Substitutions in a nanobody against arsenate reductase

The target is arsenate reductase from a Rhodospirillales bacterium, possibly a single domain of it: MIKIYGLKNCDTCRKAMKWLENEKIDYLFHDFRKNELSGDTIINWIEKVSSEQLLNRRGTTWRNLSENEKGLVVSDRIVDLLIKYPSLIKRPVFIFEKNILVGFKEDTQNILKNFRRIV

The starting nanobody, numbered sequentially along its chain, is: QVQLVETGGGLVQPGGSLRLSCTASGFTFSNKINTWYRQAPGKQRELVAVILAVNGRTNYTDSVRGRFTISRDNTKNMVYLQMNSLKPEDTAVYYCNVYGSDSWGQGTQVTVSS

Structure prediction before any mutation:
Amino acid sequence: MIKIYGLKNCDTCRKAMKWLENEKIDYLFHDFRKNELSGDTIINWIEKVSSEQLLNRRGTTWRNLSENEKGLVVSDRIVDLLIKYPSLIKRPVFIFEKNILVGFKEDTQNILKNFRRIV
Amino acid sequence: QVQLVETGGGLVQPGGSLRLSCTASGFTFSNKINTWYRQAPGKQRELVAVILAVNGRTNYTDSVRGRFTISRDNTKNMVYLQMNSLKPEDTAVYYCNVYGSDSWGQGTQVTVSS
């Protein structure tokens, strides 16, 4: 069972879920906005993939942050920032056998397809 | 800055063996998903083998299953691909990588020919 975290109305998340269905990979979707995302979960993700890989700097949420808020990303306060602004998290995030895959790129797809046959 | 260096390629006859090595500077392979890809002339790069970060589970594309083995040595910070029973279809440039990295090495050429 793969867990997928994201935003329900995000085009990339919808594309990812459709792709999982077409590949016959079972999944459970968790929306960032429904308070399903704990600080401990974010800490675990950062430890496994780094804050740099997880942080979405390309959206309007990032552009609208104050300089003080942007400064939080180099400290342990980044967890509080991501809880406050979930759209700052790159999406989707896949949890697969406790491994973390971020985004819906070809390397993510290759790994998910490759391992569906062994579970 | 991450730099990956692949070594161990060469020319071998069908049925032969090679061991590819992957070294890195600027990071460690432990706690990372490590991969081997290959690219044959005129084809897209394809995943060959994966070793997962947490439990070290491995998997392979079907065409190499049973013949290739990916492994990781955290003490030496090295990832390996042992290639046995090589076939002409395995001829390609082989690349190691770390999941999520956009950085690629130059690869190592493997040529299987009689």

All structures and binding effects described here, however plausible, are computed rather than measured.

Design 1 changes L to T at position 52 and T to W at position 58, both in CDR2. L52 packs against target F96, N99 and F115, while T58 grazes F115 and I118. With these substitutions, predicted binding goes down. No reliable complex emerges, though the small, polar threonine may cover the two phenylalanines poorly.

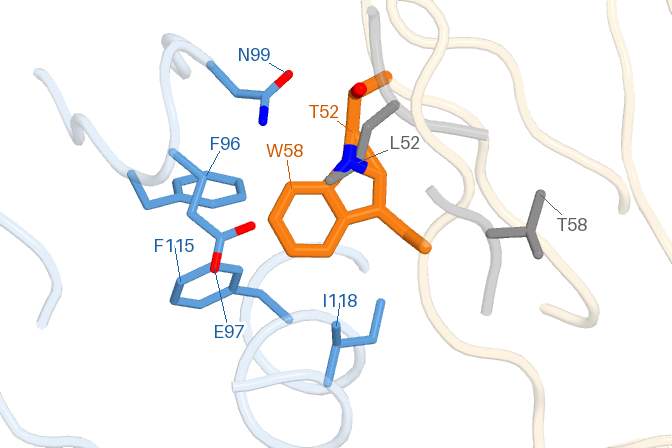
L52T and T58W near target F96, N99, F115 and I118, with old side chains gray, new ones orange and target residues blue. Only one of the repeated predictions is pictured each time, with dashes for its possible hydrogen bonds; the discussion ignores those that don't recur across predictions.

Design 2 changes R to K at position 57 in CDR2 and D to Y at position 102 in CDR3. R57 forms a salt bridge with target E97, and D102 has no lasting contact. The predicted effect on binding is about neutral. K57 keeps the bridge, suggesting that either positive side chain serves, while its added contact with target I118 and that of Y102 with K105 bring no evident gain.

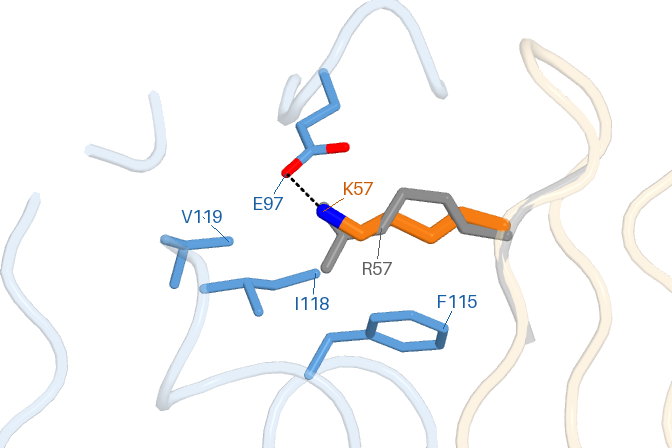
R57K beside target E97, F115 and I118.

Design 3 changes R to Y at position 57, T to F at 58 and N to F at 59. Alongside the R57 bridge and the light T58 contacts, N59 hydrogen-bonds to the backbone of target N114. The variant is expected to bind less well. Y57 and F59 still pack against the target and F58 makes no stable contact, but the bridge and hydrogen bond disappear, which probably costs more than the rings supply.

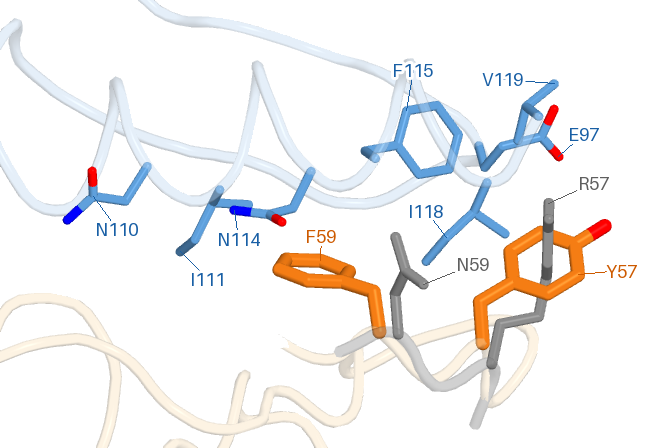
R57Y and N59F near target E97, N114, F115 and I118.

Design 4 changes N to G at position 55 in CDR2 and Y to W at 99 in CDR3. N55 hydrogen-bonds to target E97; Y99 lies against L101, D107, T108 and I111 and hydrogen-bonds to T108 and the V102 backbone. With this pair, predicted binding goes up, and the design becomes the parent. G55 gives up its contact, while W99 packs on target V49, L101, V102, D107 and I111 and keeps the T108 bond. The larger ring plausibly covers this greasy patch better, although neither substitution is tested alone.

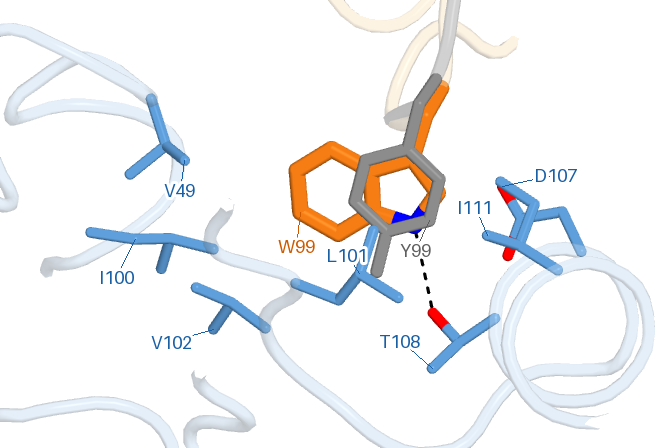
Y99W among target V49, L101, V102, D107, T108 and I111.

Design 5 changes I to Y at position 33 in CDR1 and T to I at 58. I33 rests on target L101, and T58 remains marginal. The computed effect on binding is a reduction. Y33 adds hydrogen bonds to target N99 and the I100 backbone, I58 only brushes F115, and binder N59 loses target I118. These contacts do not clearly explain the decline.

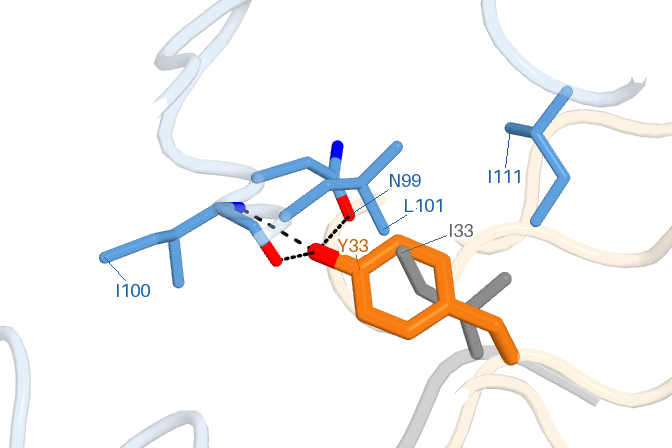
I33Y beside target N99, I100 and L101.

Design 6 changes N to T at position 31 in CDR1 and L to Y at 52. N31 just reaches target K48, and L52 sits on F96, N99 and F115. The variant is predicted to be much less able to bind. Its placement is uncertain, but tyrosine may be too bulky for the leucine site.

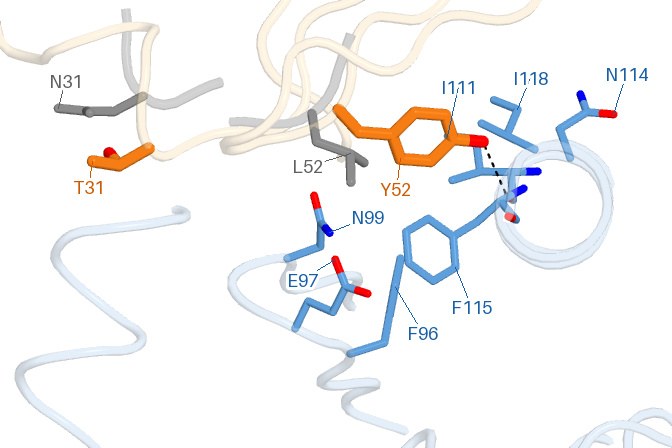
L52Y and N31T, with target F96, N99 and F115.

Design 7 changes V to L at position 54 in CDR2 and S to E at 101 in CDR3. V54 touches target K48, K98 and N99, bonding to N99 through its backbone; S101 has no stable contact. With these changes, predicted binding falls sharply. L54 retains only target K98, and E101 finds no partner. The longer leucine may pull the loop away from its backbone bond.

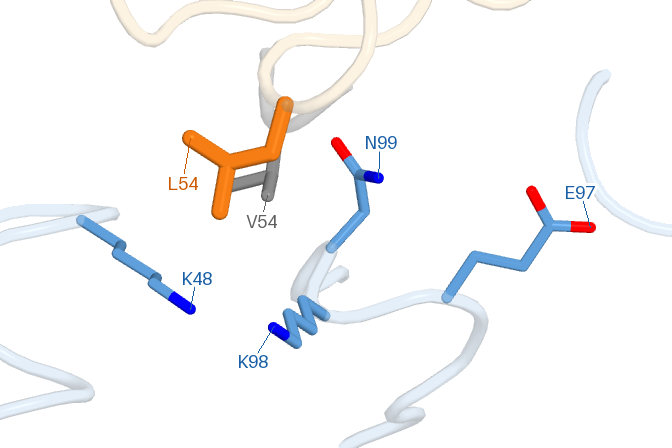
V54L near target K48, K98 and N99.

Design 8 changes N to D at position 31, V to G at 50 in CDR2 and R to Q at 57. The old residues respectively skim target K48, pack on F115 and pair with E97. The modelled effect on binding is a large reduction. No dependable structure results, but glycine removes a hydrophobic side chain and glutamine cannot form a salt bridge, and either could contribute.

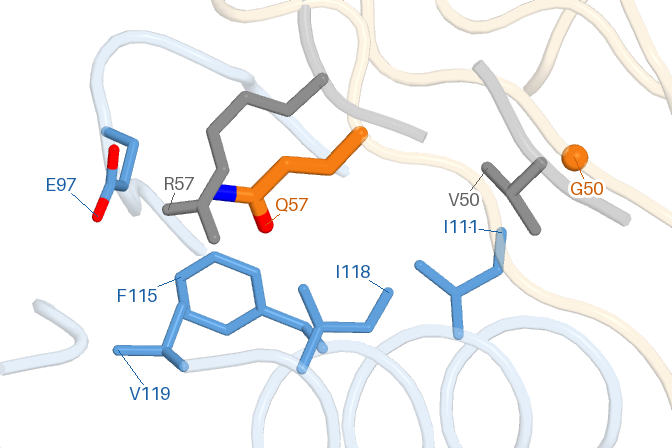
V50G and R57Q near target E97, I111, F115 and I118.

Design 9 changes K to Y at position 32 in CDR1 and G to I at 100 in CDR3. K32 has no persistent contact, while the G100 backbone hydrogen-bonds to target Q53 and D107. The variant is expected to bind better and becomes the parent. Y32 packs on target V49, I100 packs on Q53, and binder I33 now also reaches F96, N99 and I111. The added nonpolar packing appears to outweigh the lost backbone bonds and a few other contacts.

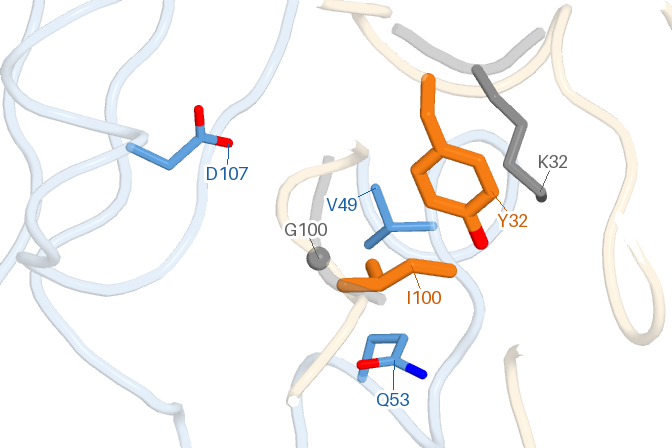
K32Y and G100I near target V49, Q53 and D107.

Design 10 changes R to K at position 57, W to D at 99 and I to G at 100. R57 pairs with target E97, W99 covers V49, L101 and V102, and I100 touches Q53. With all three, predicted binding drops steeply. K57 keeps the bridge and G100 bonds to target K105, but D99 packs only on L101. Since K57 is tolerated in design 2, the likelier cause is the CDR3 pair, which removes bulk and puts a charge on a hydrophobic patch.

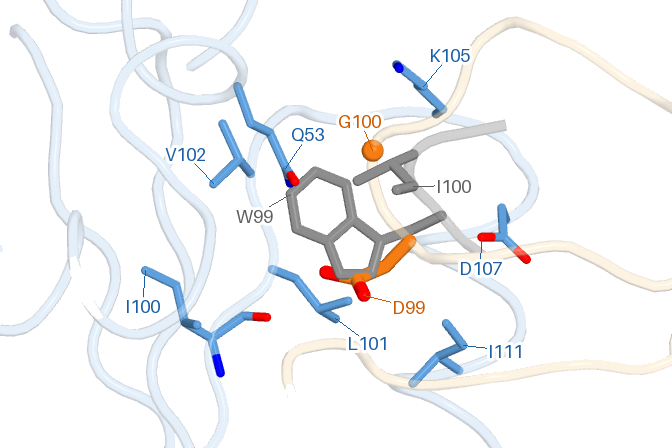
W99D and I100G near target Q53, L101, V102 and K105.

Design 11 changes A to Y at position 53 in CDR2, W to L at 99 and D to W at 102. The A53 backbone bonds to target N99, W99 covers its patch, and D102 in this parent forms a salt bridge with target K105. The predicted effect is a large loss of binding. The complex cannot be modelled with confidence; crowding at 53 and reduced coverage at 99 are possible causes.

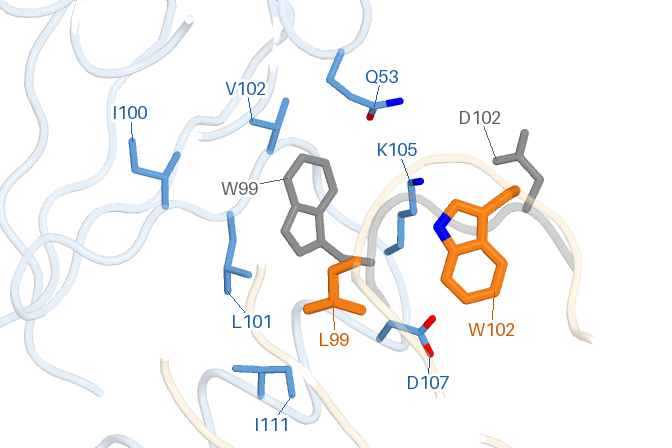
W99L and D102W near target L101, V102 and K105.

Design 12 changes L to Q at position 52, V to P at 54 and T to S at 58. L52 contacts target F96, E97, N99 and F115, the V54 backbone bonds to N99, and T58 brushes F115. The variant is expected to bind far less well. No trustworthy arrangement is found. Glutamine makes a nonpolar contact polar, and proline lacks a backbone NH, so both may unsettle CDR2.

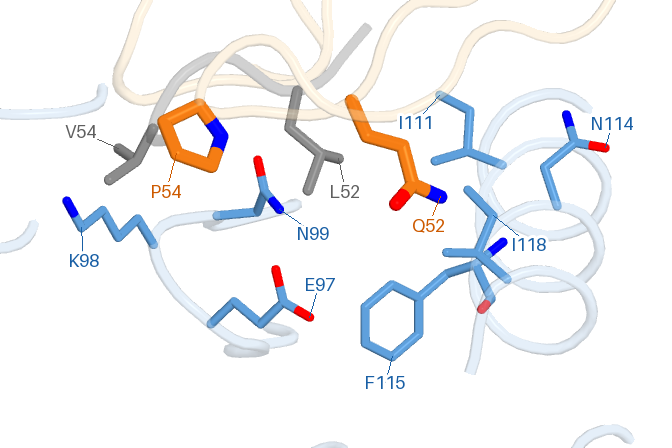
L52Q and V54P near target K98, N99 and F115.

Design 13 changes F to L at position 29 in CDR1, V to I at 50 and S to M at 101. F29 has no steady contact, V50 packs on target N114 and F115, and S101 grazes K105. With these substitutions, predicted binding rises, and this becomes the parent. L29 stays off the target, I50 packs on I111 and N114, and the M101 backbone bonds to K105. Binder N31 also gains a bond to the target K48 backbone, while D102 loses its bridge. A closer fit at several points may be responsible.

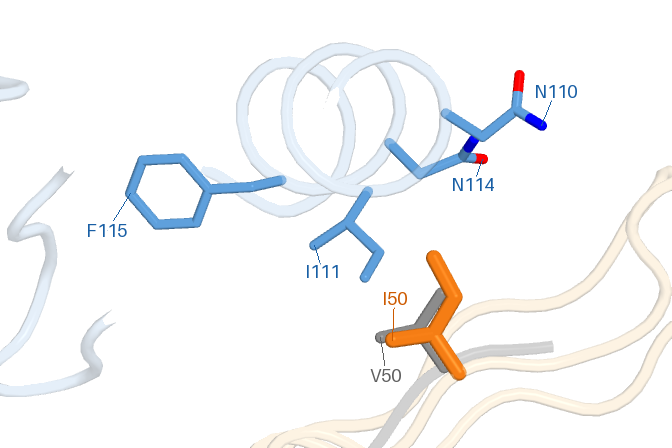
V50I beside target I111, N114 and F115.

Design 14 changes A to P at position 53 and N to H at 97 in CDR3. The A53 backbone hydrogen-bonds to target N99, and N97 to target D107. The computed effect on binding is a severe reduction. Both new residues touch the same partners without bonding, and binder N31 and T35 lose their bonds to target K48 and D107. Mere contact seems a poor replacement for this polar network.

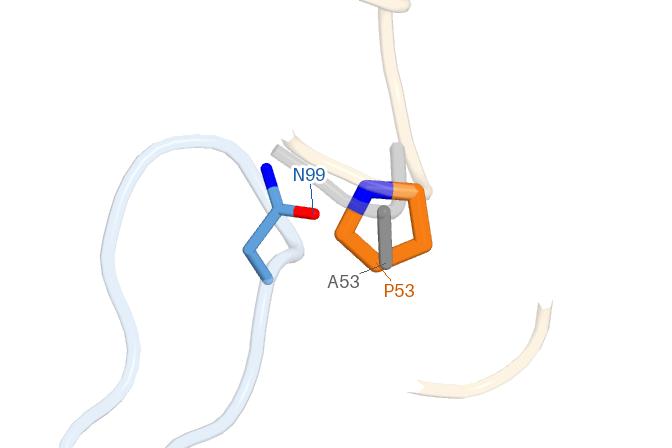
A53P beside target N99.

Design 15 changes N to Y at position 31, I to V at 33 and W to F at 99. N31 bonds to the target K48 backbone, I33 packs on F96, N99, L101 and I111, and W99 spans V49, Q53, L101 and V102. The variant is predicted to bind much more weakly. Y31 only skims target K48, V33 loses F96, and F99 loses V49 and Q53, though its backbone bonds to K105. The smaller residues at 33 and 99 probably underfill the interface.

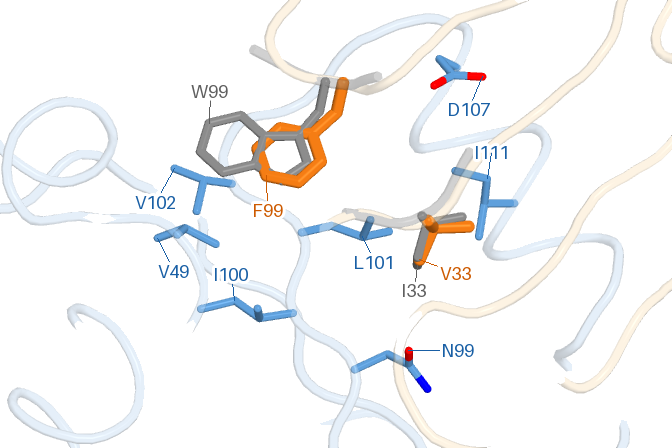
I33V and W99F near target V49, N99, L101, V102 and I111.

Design 16 changes N to R at position 31 and Y to P at 32. The old residues pack on target K48 and V49 respectively and hydrogen-bond to their backbones. With this pair, predicted binding falls greatly. Neither new residue holds a contact, and a restored bridge from binder D102 to target K105 does not compensate. Arginine may be repelled by target K48, and proline may distort CDR1.

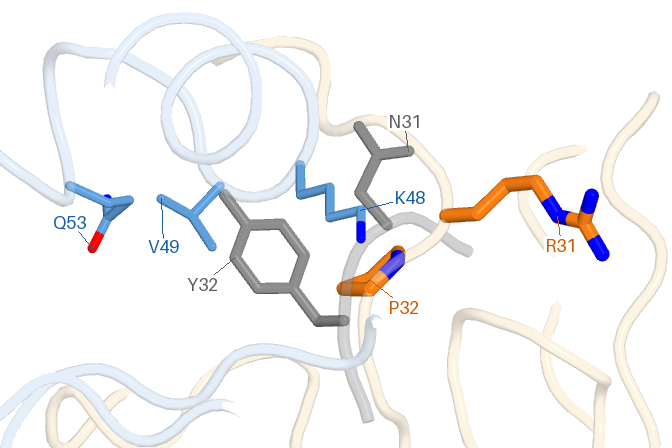
N31R and Y32P near target K48, V49 and Q53.

Design 17 changes T to I at position 35 in CDR1, R to T at 57 and N to A at 59. T35 hydrogen-bonds to target D107, R57 pairs with E97, and N59 bonds twice to N114. The modelled effect on binding is a large reduction. All three replacements pack against the target, but none keeps these polar interactions, which likely explains the loss.

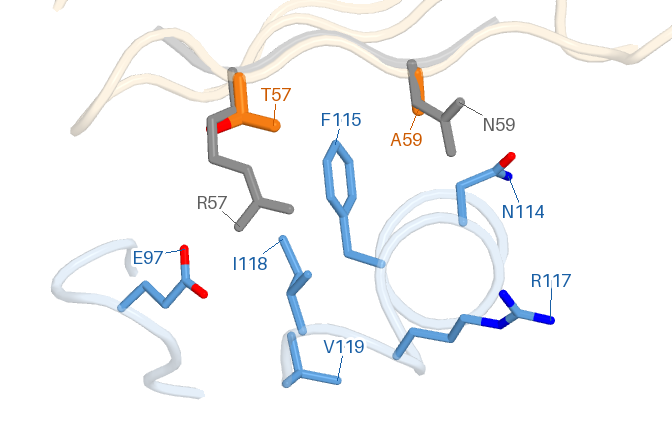
R57T and N59A near target E97, N114 and F115.

Design 18 changes Y to K at position 32, I to V at 50 and A to D at 53. Y32 holds target V49, I50 packs on I111 and N114, and the A53 backbone bonds to N99. The variant is expected to be far less able to bind. K32 makes no lasting contact and V50 shifts to target F115. D53 keeps the backbone bond and adds a salt bridge to target K48, which apparently cannot offset the lost packing and the lost bond from binder N97 to target D107.

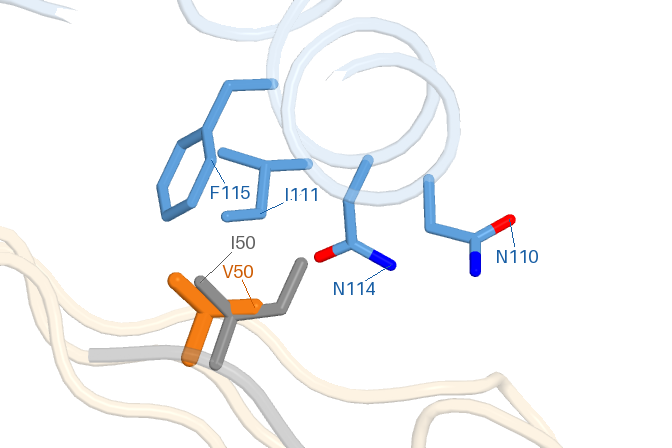
I50V beside target I111, N114 and F115.

The best overall is design 13, which has a confidently modelled interface and is predicted to bind far better than the start. It carries F29L, K32Y, V50I, N55G, Y99W, G100I and S101M: QVQLVETGGGLVQPGGSLRLSCTASGFTLSNYINTWYRQAPGKQRELVAIILAVGGRTNYTDSVRGRFTISRDNTKNMVYLQMNSLKPEDTAVYYCNVWIMDSWGQGTQVTVSS

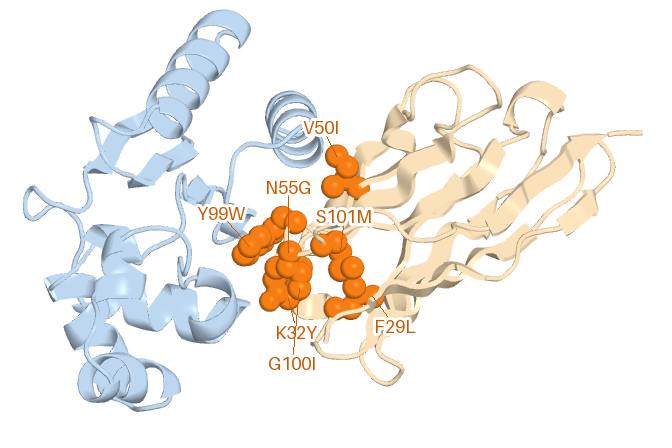
The final complex, with the target pale blue, the binder pale orange and side chains that differ from the start as orange spheres.

The predictions favor a binder that covers the target's exposed hydrophobic residues, although no substitution is tested alone. Tryptophan at binder position 99 spans target V49, L101 and V102, and tyrosine at 32 adds to the cover of V49. Medium aliphatic side chains suit binder positions 33, 50 and 52, around target F96, L101 and I111, and position 100, against Q53.

Around this core, the predictions favor a positive charge at binder position 57 for target E97, asparagines at 31 and 59 for the K48 backbone and N114, and small hydrogen-bonding residues at 35 and 97 for D107. Alanine and valine at binder positions 53 and 54 keep the backbone bonded to target N99. The predictions disfavor replacing binder L52, shrinking or charging position 99, placing proline at 32, 53 or 54, and trading these polar anchors for packing alone.